Mutating a minibinder against a Collinsella UPF0102 protein

The target was the UPF0102 protein COLSTE_01616 from Collinsella.

Target sequence: MGADKNRKRVGEILDRAMEGEPELLDARHVEEMPPKVLGALGEELAARYLESRGYEIVERNYRCCEGEADLVVYDPSSEEVVLVEVKARRGHEADCYPEEAVSRSKRRRYRRIAHQFIADHYPCPSIRFDVIAVSFDTVSVGEIRHLYGAFDWEAGQ

Starting binder sequence: MSFLEKLEKNFNAFVNKDGKKIYIFVPKSKAEAVKKYLKEEKKNALLFYLDDDDLTPEEAIEKVKKR

Predicted starting complex, target first:
């Protein structure tokens, strides 16, 4: 609810950074960003990163009755649909360990979202869950960590 | 070999180009070399660092299977 506004704001920040204001992406400026803008920045960078790795963006901010997934992408190398949790952070400390990166309740919600996605897009390729952490802790540079298969599709366990 | 191809082959970078805007994702161990290369080639691009464990798609898939 405002995701489009935040994405437009992020686009403006990225344009300005490219055009001569790279400091807009340094830790000081990121520290001052509203949380929703920081989240949208992380999502934009994650999407561009995934495209650079050969993924296809299926949908951004997928919404269904079970909730919302930050990114839904297709990985042609594994032939999987991937639901991606994007974590944008200020600082170096990694919280990208699979169990610690996404809470048990959030993993359960993602599995329900995946079920709904399959129902809405049947037949659907296999589903994978990834985490991308984006950290801003150095001048004019973001740091990206991609956790492949951060948690299992584990209905009934 | 083009500027973008050199980034990918010589520095293990992943590149996203959006019009004249270039986003470069490079392993941290190669970051200073890429900065130098961009300066020498007089190219403007946004540079983002990857954890050194970030791999090619094939390598990433193999790593997940071992975890």
């Amino acid at each position: 609810m405002g995701a489009d506004k935040n994405r437009k704001r992020v686009g403006e920040i990225l344009d300005r950074a490219m055009e001569g204001e790279p400091e807009l992406l340094d830790a000081r400026h990121v520290e001052e960003m509203p949380p929703k803008v920081l989240g949208a920045l992380g999502e934009e960078l994650a999407a561009r990163y995934l495209e650079s790795r050969g993924y296809e963006i299926v949908e951004r901010n997928y919404r269904c009755c079970e909730g919302e997934a930050d990114l839904v992408v297709y990985d042609p190398s594994s032939e999987e649909v991937v639901l991606v949790e994007v974590k944008a952070r200020r600082g170096h400390e990694a919280d990208c360990y699979p169990e610690e990166a996404v809470s048990r309740s959030k993993r359960r919600r993602y599995r329900r979202i995946a079920h709904q996605f399959i129902a809405d897009h049947y037949p659907c390729p296999s589903i994978r869950f990834d985490v991308i952490a984006v950290s801003f802790d150095t001048v004019s540079v973001g740091e990206i960590r991609h956790l492949y298969g951060a948690f299992d599709w584990e209905a009934g366990q | 070999m083009s500027f973008l191809e050199k980034l990918e082959k010589n520095f293990n970078a992943f590149v996203n180009k959006d019009g004249k805007k270039i986003y470069i994702f490079v392993p941290k161990s190669k970051a200073e070399a890429v900065k130098k290369y961009l300066k020498e080639e007089k190219k403007n691009a946004l540079l983002f660092y990857l954890d050194d464990d970030d791999l090619t798609p094939e390598e990433a898939i193999e790593k997940v299977k071992k975890r």

Every structure and every effect on binding described here came from computation, not experiment.

The first mutant was N16L+Y23F+L47I. Binder N16 hydrogen-bonded to target R48 and E51, Y23 rested against target L14 and R48, and L47 grazed target S140 to G142. Binding was expected to fall far below that of the starting design, which remained the current lead. No reliable pose emerged. Leucine cannot make the asparagine's hydrogen bonds, although the three mutations could not be judged separately.

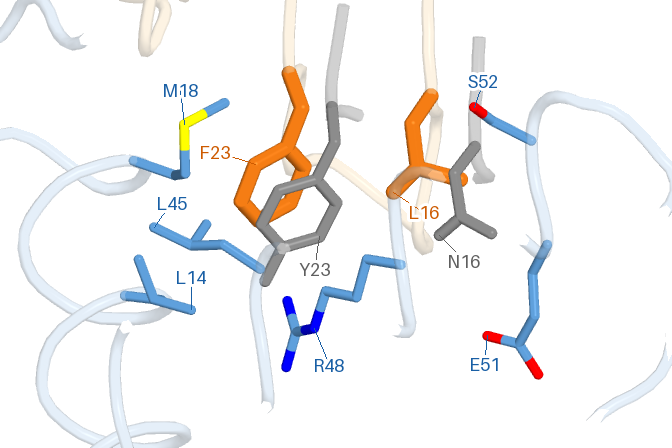
Y23F and N16L near target L14, R48 and E51, with old side chains gray, new ones orange and target residues blue. Dashes in these pictures mark polar contacts in a single prediction; some don't hold up in repeat predictions, and the text doesn't count them.

N44K altered a binder loop residue that only brushed target M18. The predicted verdict was improved binding, and this mutant became the current lead. The lysine lay against target E19 and formed a salt bridge with it, which probably outweighed the loss of the hydrogen bond between binder N16 and target R48.

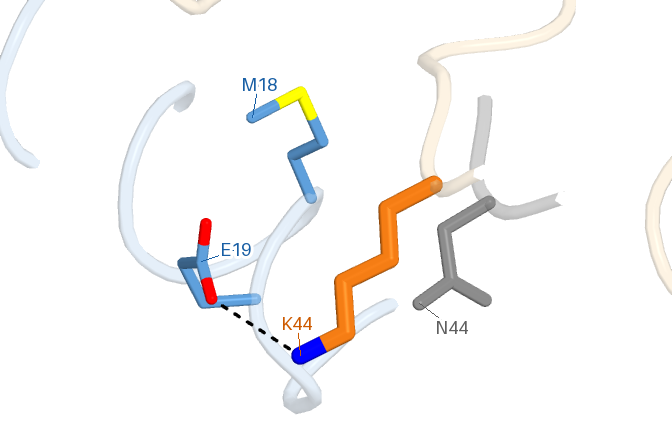
N44K beside target M18 and E19.

P57E changed a residue in the binder's third helix with no lasting target contact. Modelled binding paralleled that of the current lead, which was retained. The glutamate found no steady partner either.

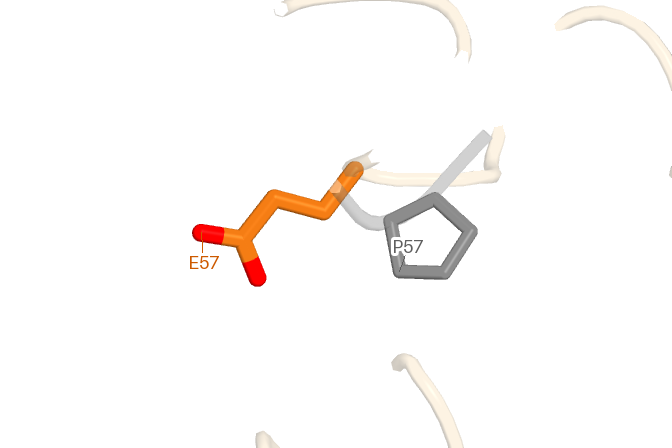
P57E, with no target residue close enough to draw.

N16W replaced the first-strand asparagine, which now touched target R48 and S52 and hydrogen-bonded to E51. The mutation seemed to hurt predicted binding severely and was dropped. The binder had no dependable pose, suggesting that a bulky ring could not stand in for the small amide's fit and hydrogen bonding.

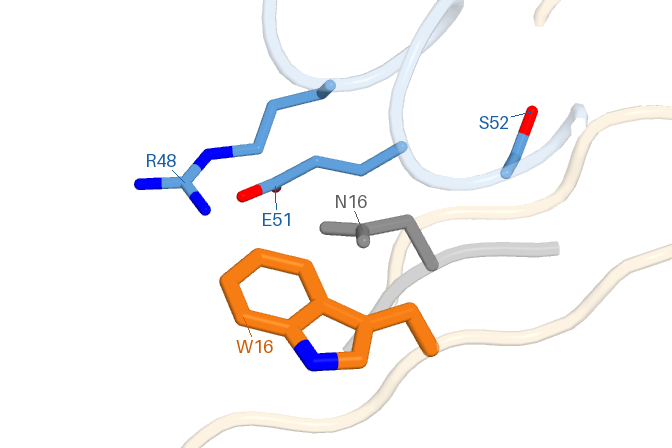
N16W laid onto the earlier pose, near target R48, E51 and S52.

F14D removed a first-strand ring that lay against target S52 and R53. Binding was expected to decrease, so the current lead stood. The aspartate kept both neighbors and formed a salt bridge with target R53, but the pose shifted. A charge pair apparently did not repay the loss of a broad aromatic surface.

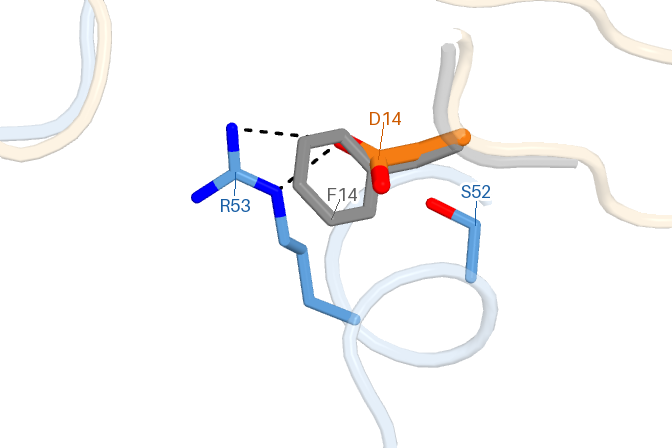
F14D beside target S52 and R53.

In N16Y+F25R+K63T, the binder's N16 was changed along with F25, which contacted target R48, Y49, S52 and I144, and K63, which made a backbone hydrogen bond to target S77. The computed verdict was sharply reduced binding, and the mutant was discarded. No trustworthy pose was found. Losing the amide or bringing a positive charge near target R48 might each have contributed.

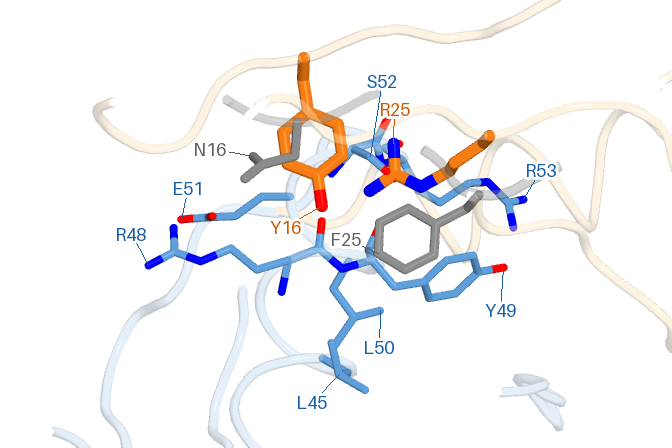
F25R and N16Y laid onto the earlier pose, near target R48, Y49, E51 and S52.

K63R changed only the third-helix lysine with the backbone hydrogen bond to target S77. Predicted binding matched that of the current lead, and the lysine stayed. The arginine merely grazed target Y97, so the earlier bond probably mattered little.

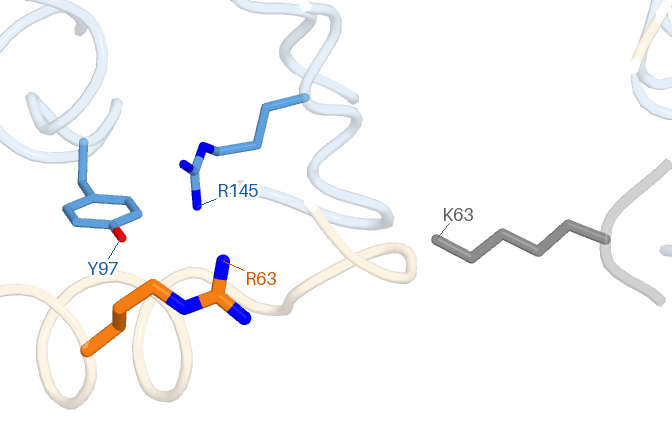
K63R near target Y97 and R145, with the old binder laid onto the new pose.

N16S+F48N+K66R altered binder N16, the partner of target E51, together with F48, which nestled against target L25, L45 and G142, and K66, which had no steady contact. The combination seemed very harmful to modelled binding and was rejected. Its pose could not be established. Serine may have been too short to reach target E51, and asparagine too polar for the leucine patch.

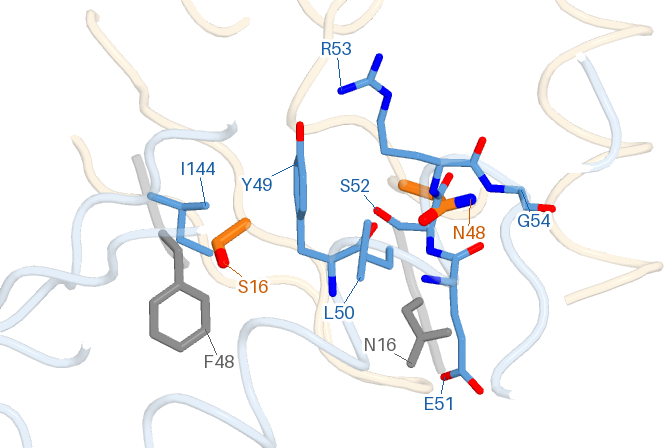
F48N and N16S laid onto the earlier pose, near target Y49, E51, S52 and I144.

L46I changed a residue in the binder's third strand that touched target L14, A17 and M18. Binding was expected to weaken, and the current lead was kept. Isoleucine reached only L14, the pose moved, and binder K44 lost its salt bridge to target E19. Branching nearer the backbone probably left this hydrophobic patch less well covered.

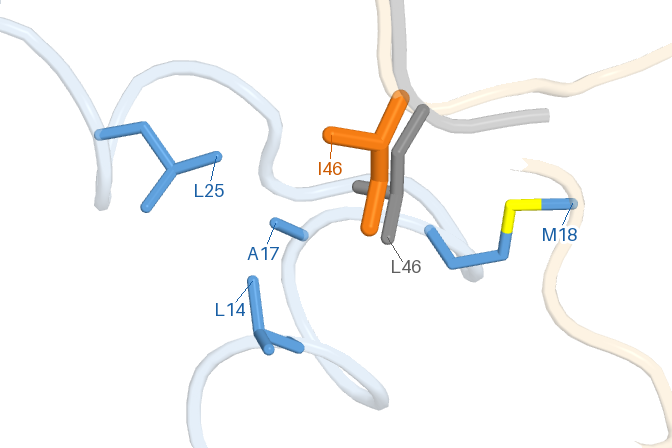
L46I among target L14, A17, M18 and L25.

A60W enlarged a third-helix residue that had only slight contact with target R53. The predicted verdict was unchanged binding, so the mutation was not adopted. Tryptophan settled against target Y97, P98, R145 and L147, but the pose shifted and binder L50 left target I144. The gain and loss may have cancelled.

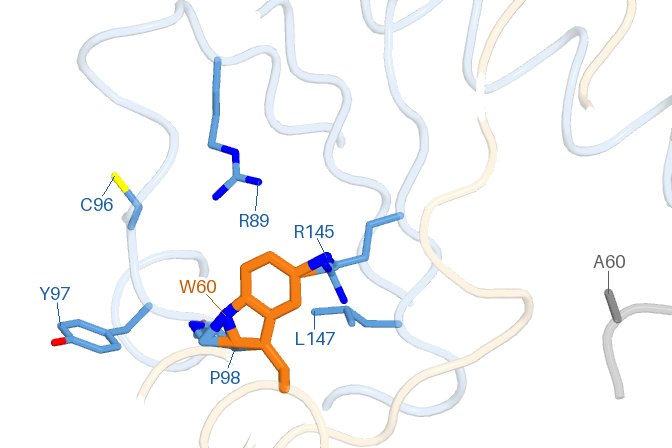
A60W near target Y97, P98, R145 and L147, with the old binder laid onto the new pose.

L46F+L50M+A60L combined mutations at binder L46, on target L14, A17 and M18; L50, on target Y49 and I144; and A60, at the fringe of target R53. The mutant outperformed the current lead in predicted binding and replaced it. F46 kept the leucine's partners and added target S140, while binder F48 gained target V134, F136 and E143. M50 made only light contacts, L60 made no steady ones, and binder K44 gave up its salt bridge. Fuller packing along the third strand was a plausible cause, but no single mutation could be credited.

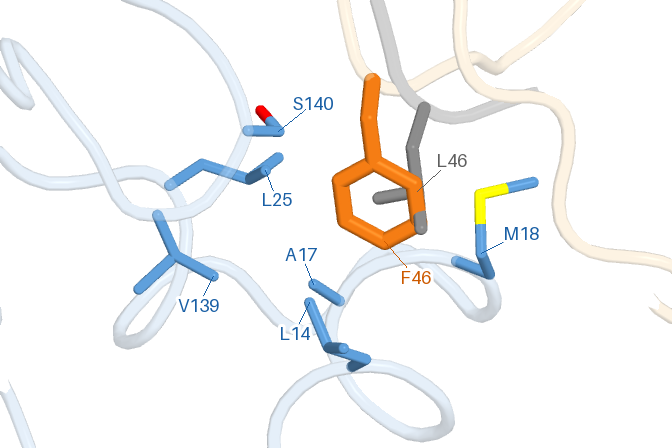
L46F among target L14, A17, M18 and S140.

F46A removed the new ring from target L14, A17, M18 and S140. It seemed to hurt predicted binding greatly, and phenylalanine was retained. In a shifted pose, alanine touched target A17, M18 and P22 and made a backbone hydrogen bond to A17, but lost L14 and S140. Binder K21 also approached the like-charged target R48. As with isoleucine, the side chain probably lacked the reach to span the patch.

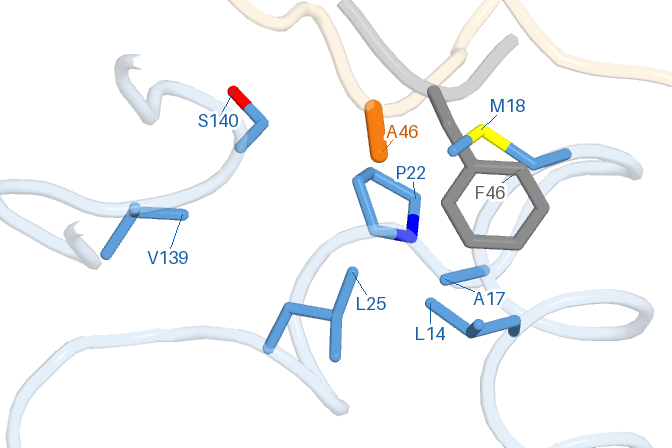
F46A near target L14, A17, M18, P22 and S140.

In K28Y+K44F+Y49F, binder K28 had formed a salt bridge with target E143, K44 had hydrogen-bonded to the backbone of target E19, and Y49 had paired its backbone with target G142 and I144. Binding was expected to drop steeply, leaving the current lead in place. There was no credible pose. Phenylalanine at 49 could in principle preserve backbone pairing, so losing both lysines was a likelier, though unproven, explanation.

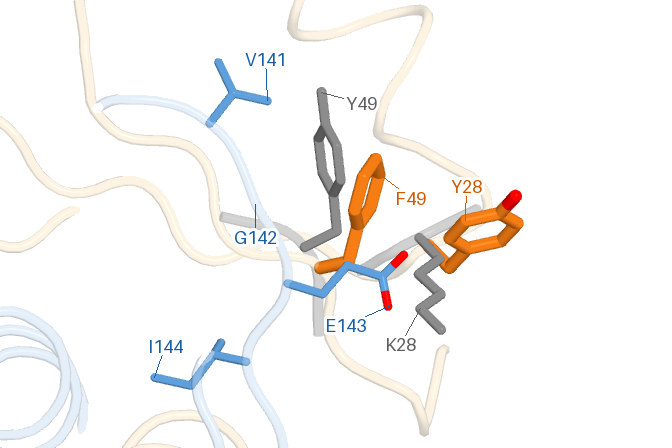
Y49F and K28Y laid onto the earlier pose, near target V141, G142, E143 and I144.

P57E was then made in the current lead, where the proline still had no steady target contact. The computed verdict was unchanged binding, and proline stayed. The glutamate now touched target L147 and A150, and binder D54 formed a salt bridge with target R53. These added contacts did not explain the level result.

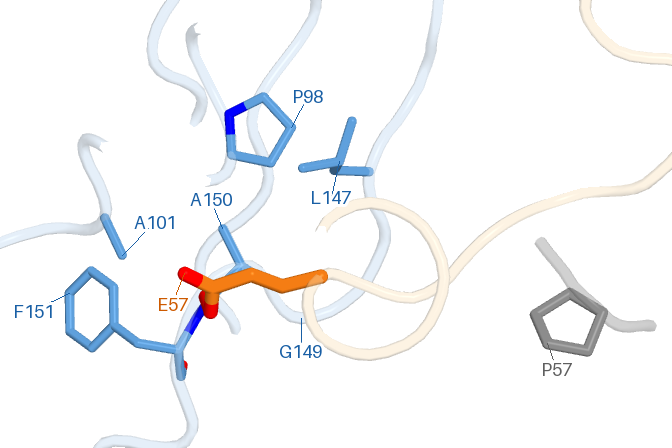
P57E near target L147 and A150, with the old binder laid onto the new pose.

K21G+Y49F+M50A changed binder K21, which lay on target L14 and M18 and formed a salt bridge with D15; Y49, which rested on target V141 and E143; and M50, which skimmed target Y49, R53 and I144. Modelled binding fell far short of the current lead's, and the mutant was set aside. No pose could be trusted. Glycine removed the charged side chain and may have loosened the second strand, but its effect was not isolated.

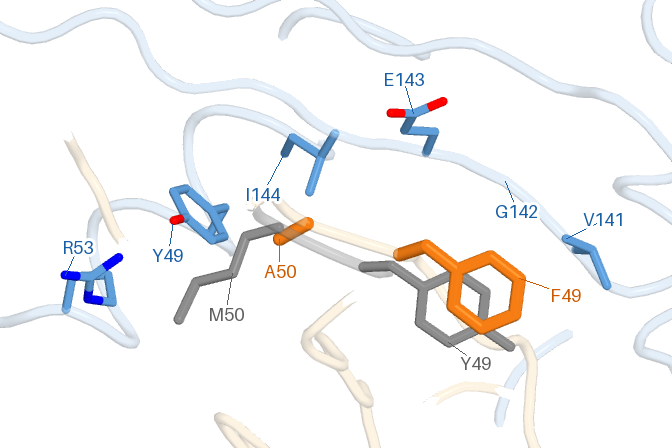
Y49F and M50A near target Y49, R53, V141 and E143.

D18N+K20Y+L55F altered binder D18, which formed a salt bridge with target R48 while sitting near the like-charged E44, and the loop residues K20 and L55, which grazed target M18 and R53, respectively. The set seemed to damage predicted binding badly and was not kept. The pose was unresolved. Losing the charge pair with target R48 may have contributed, as may either new ring.

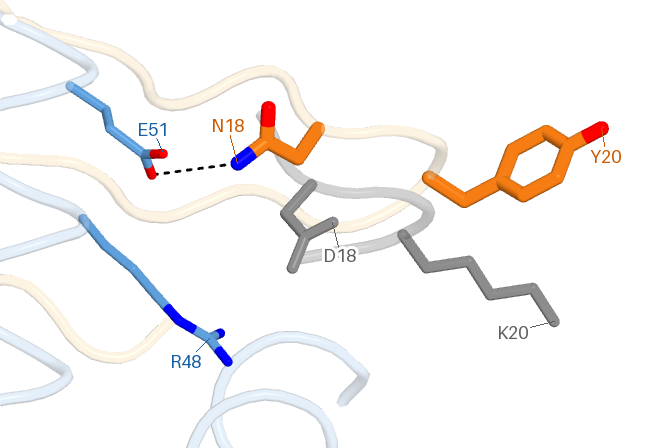
D18N and K20Y near target R48 and E51.

In F14M+L47V+D54E, binder F14 had covered target S52 and R53, L47 had made backbone hydrogen bonds to target S140 and G142, and D54 had lightly touched target Y49 and R53. Binding was expected to decrease greatly, so the current lead stood. V47 kept the backbone bonds, M14 added target Y49, and E54 hydrogen-bonded to target Y55 and H146. However, the pose shifted, separating binder F25 from target S52 and binder F46 from target L14. The new contacts may have come at the expense of established packing.

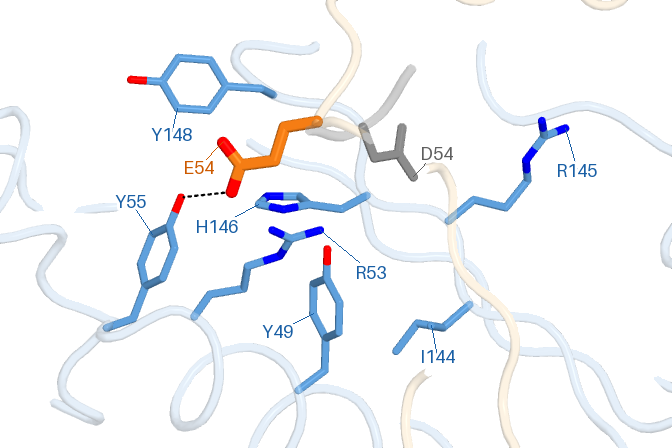
D54E near target R53, Y55, H146 and Y148.

K20I changed only the binder loop lysine that brushed target M18. The predicted verdict was greatly reduced binding, and the mutation was rejected. Isoleucine lay against target E19 in a displaced pose, where binder K21 and F46 both lost target L14 and K21 neared target R48. A hydrophobic residue seemed ill suited to this acidic edge, although the lysine's slight contact did not explain so large an effect.

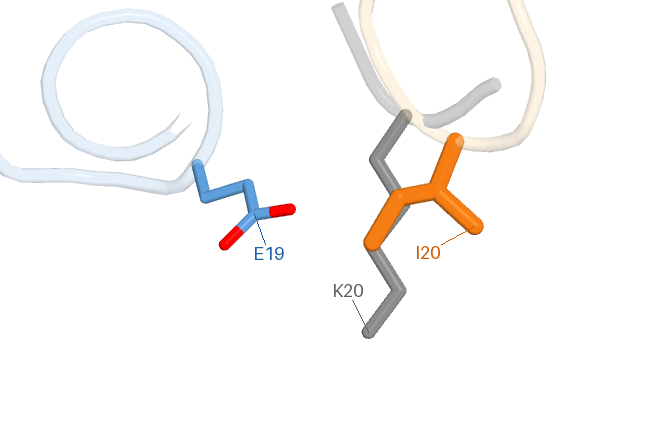
K20I beside target E19.

The best design overall carried N44K+L46F+L50M+A60L. It had a confidently modelled interface and was predicted to bind far better than the starting design.

Final binder sequence: MSFLEKLEKNFNAFVNKDGKKIYIFVPKSKAEAVKKYLKEEKKKAFLFYMDDDDLTPEELIEKVKKR

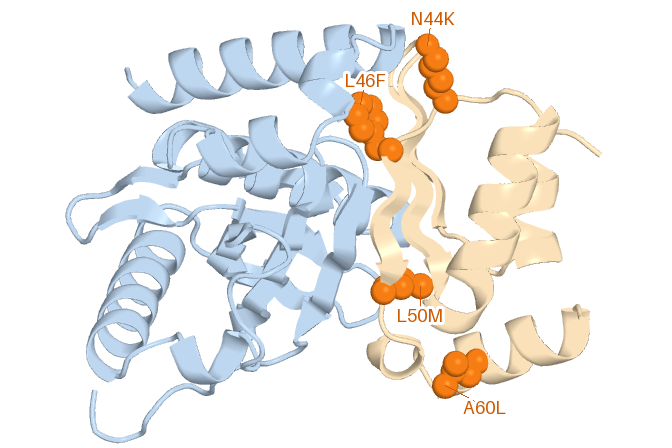
The final complex, with the target pale blue, the binder pale orange and side chains that differ from the start as orange spheres.

The predictions favored a binder whose third strand paired with the target backbone at S140, G142 and I144, through binder positions 47 and 49, with large hydrophobic side chains alongside. Binder F46 covered target L14, A17 and M18, F48 reached target L45, V134 and F136, and F25 and F14 covered the target helix from L45 to R53. Among polar residues, the clearest preferences were asparagine at binder 16, facing target R48 and E51, and lysine at 44, near target E19. Binder D18, K21, K28 and D51 complemented target R48, D15, E143 and R145, respectively, although none was tested alone.

The predictions argued against bulk at binder 16, aspartate at 14, isoleucine at 20, and alanine or isoleucine at 46. Single mutations at binder 57, 60 and 63 offered little, and added contacts brought no predicted gain when they displaced the existing pose.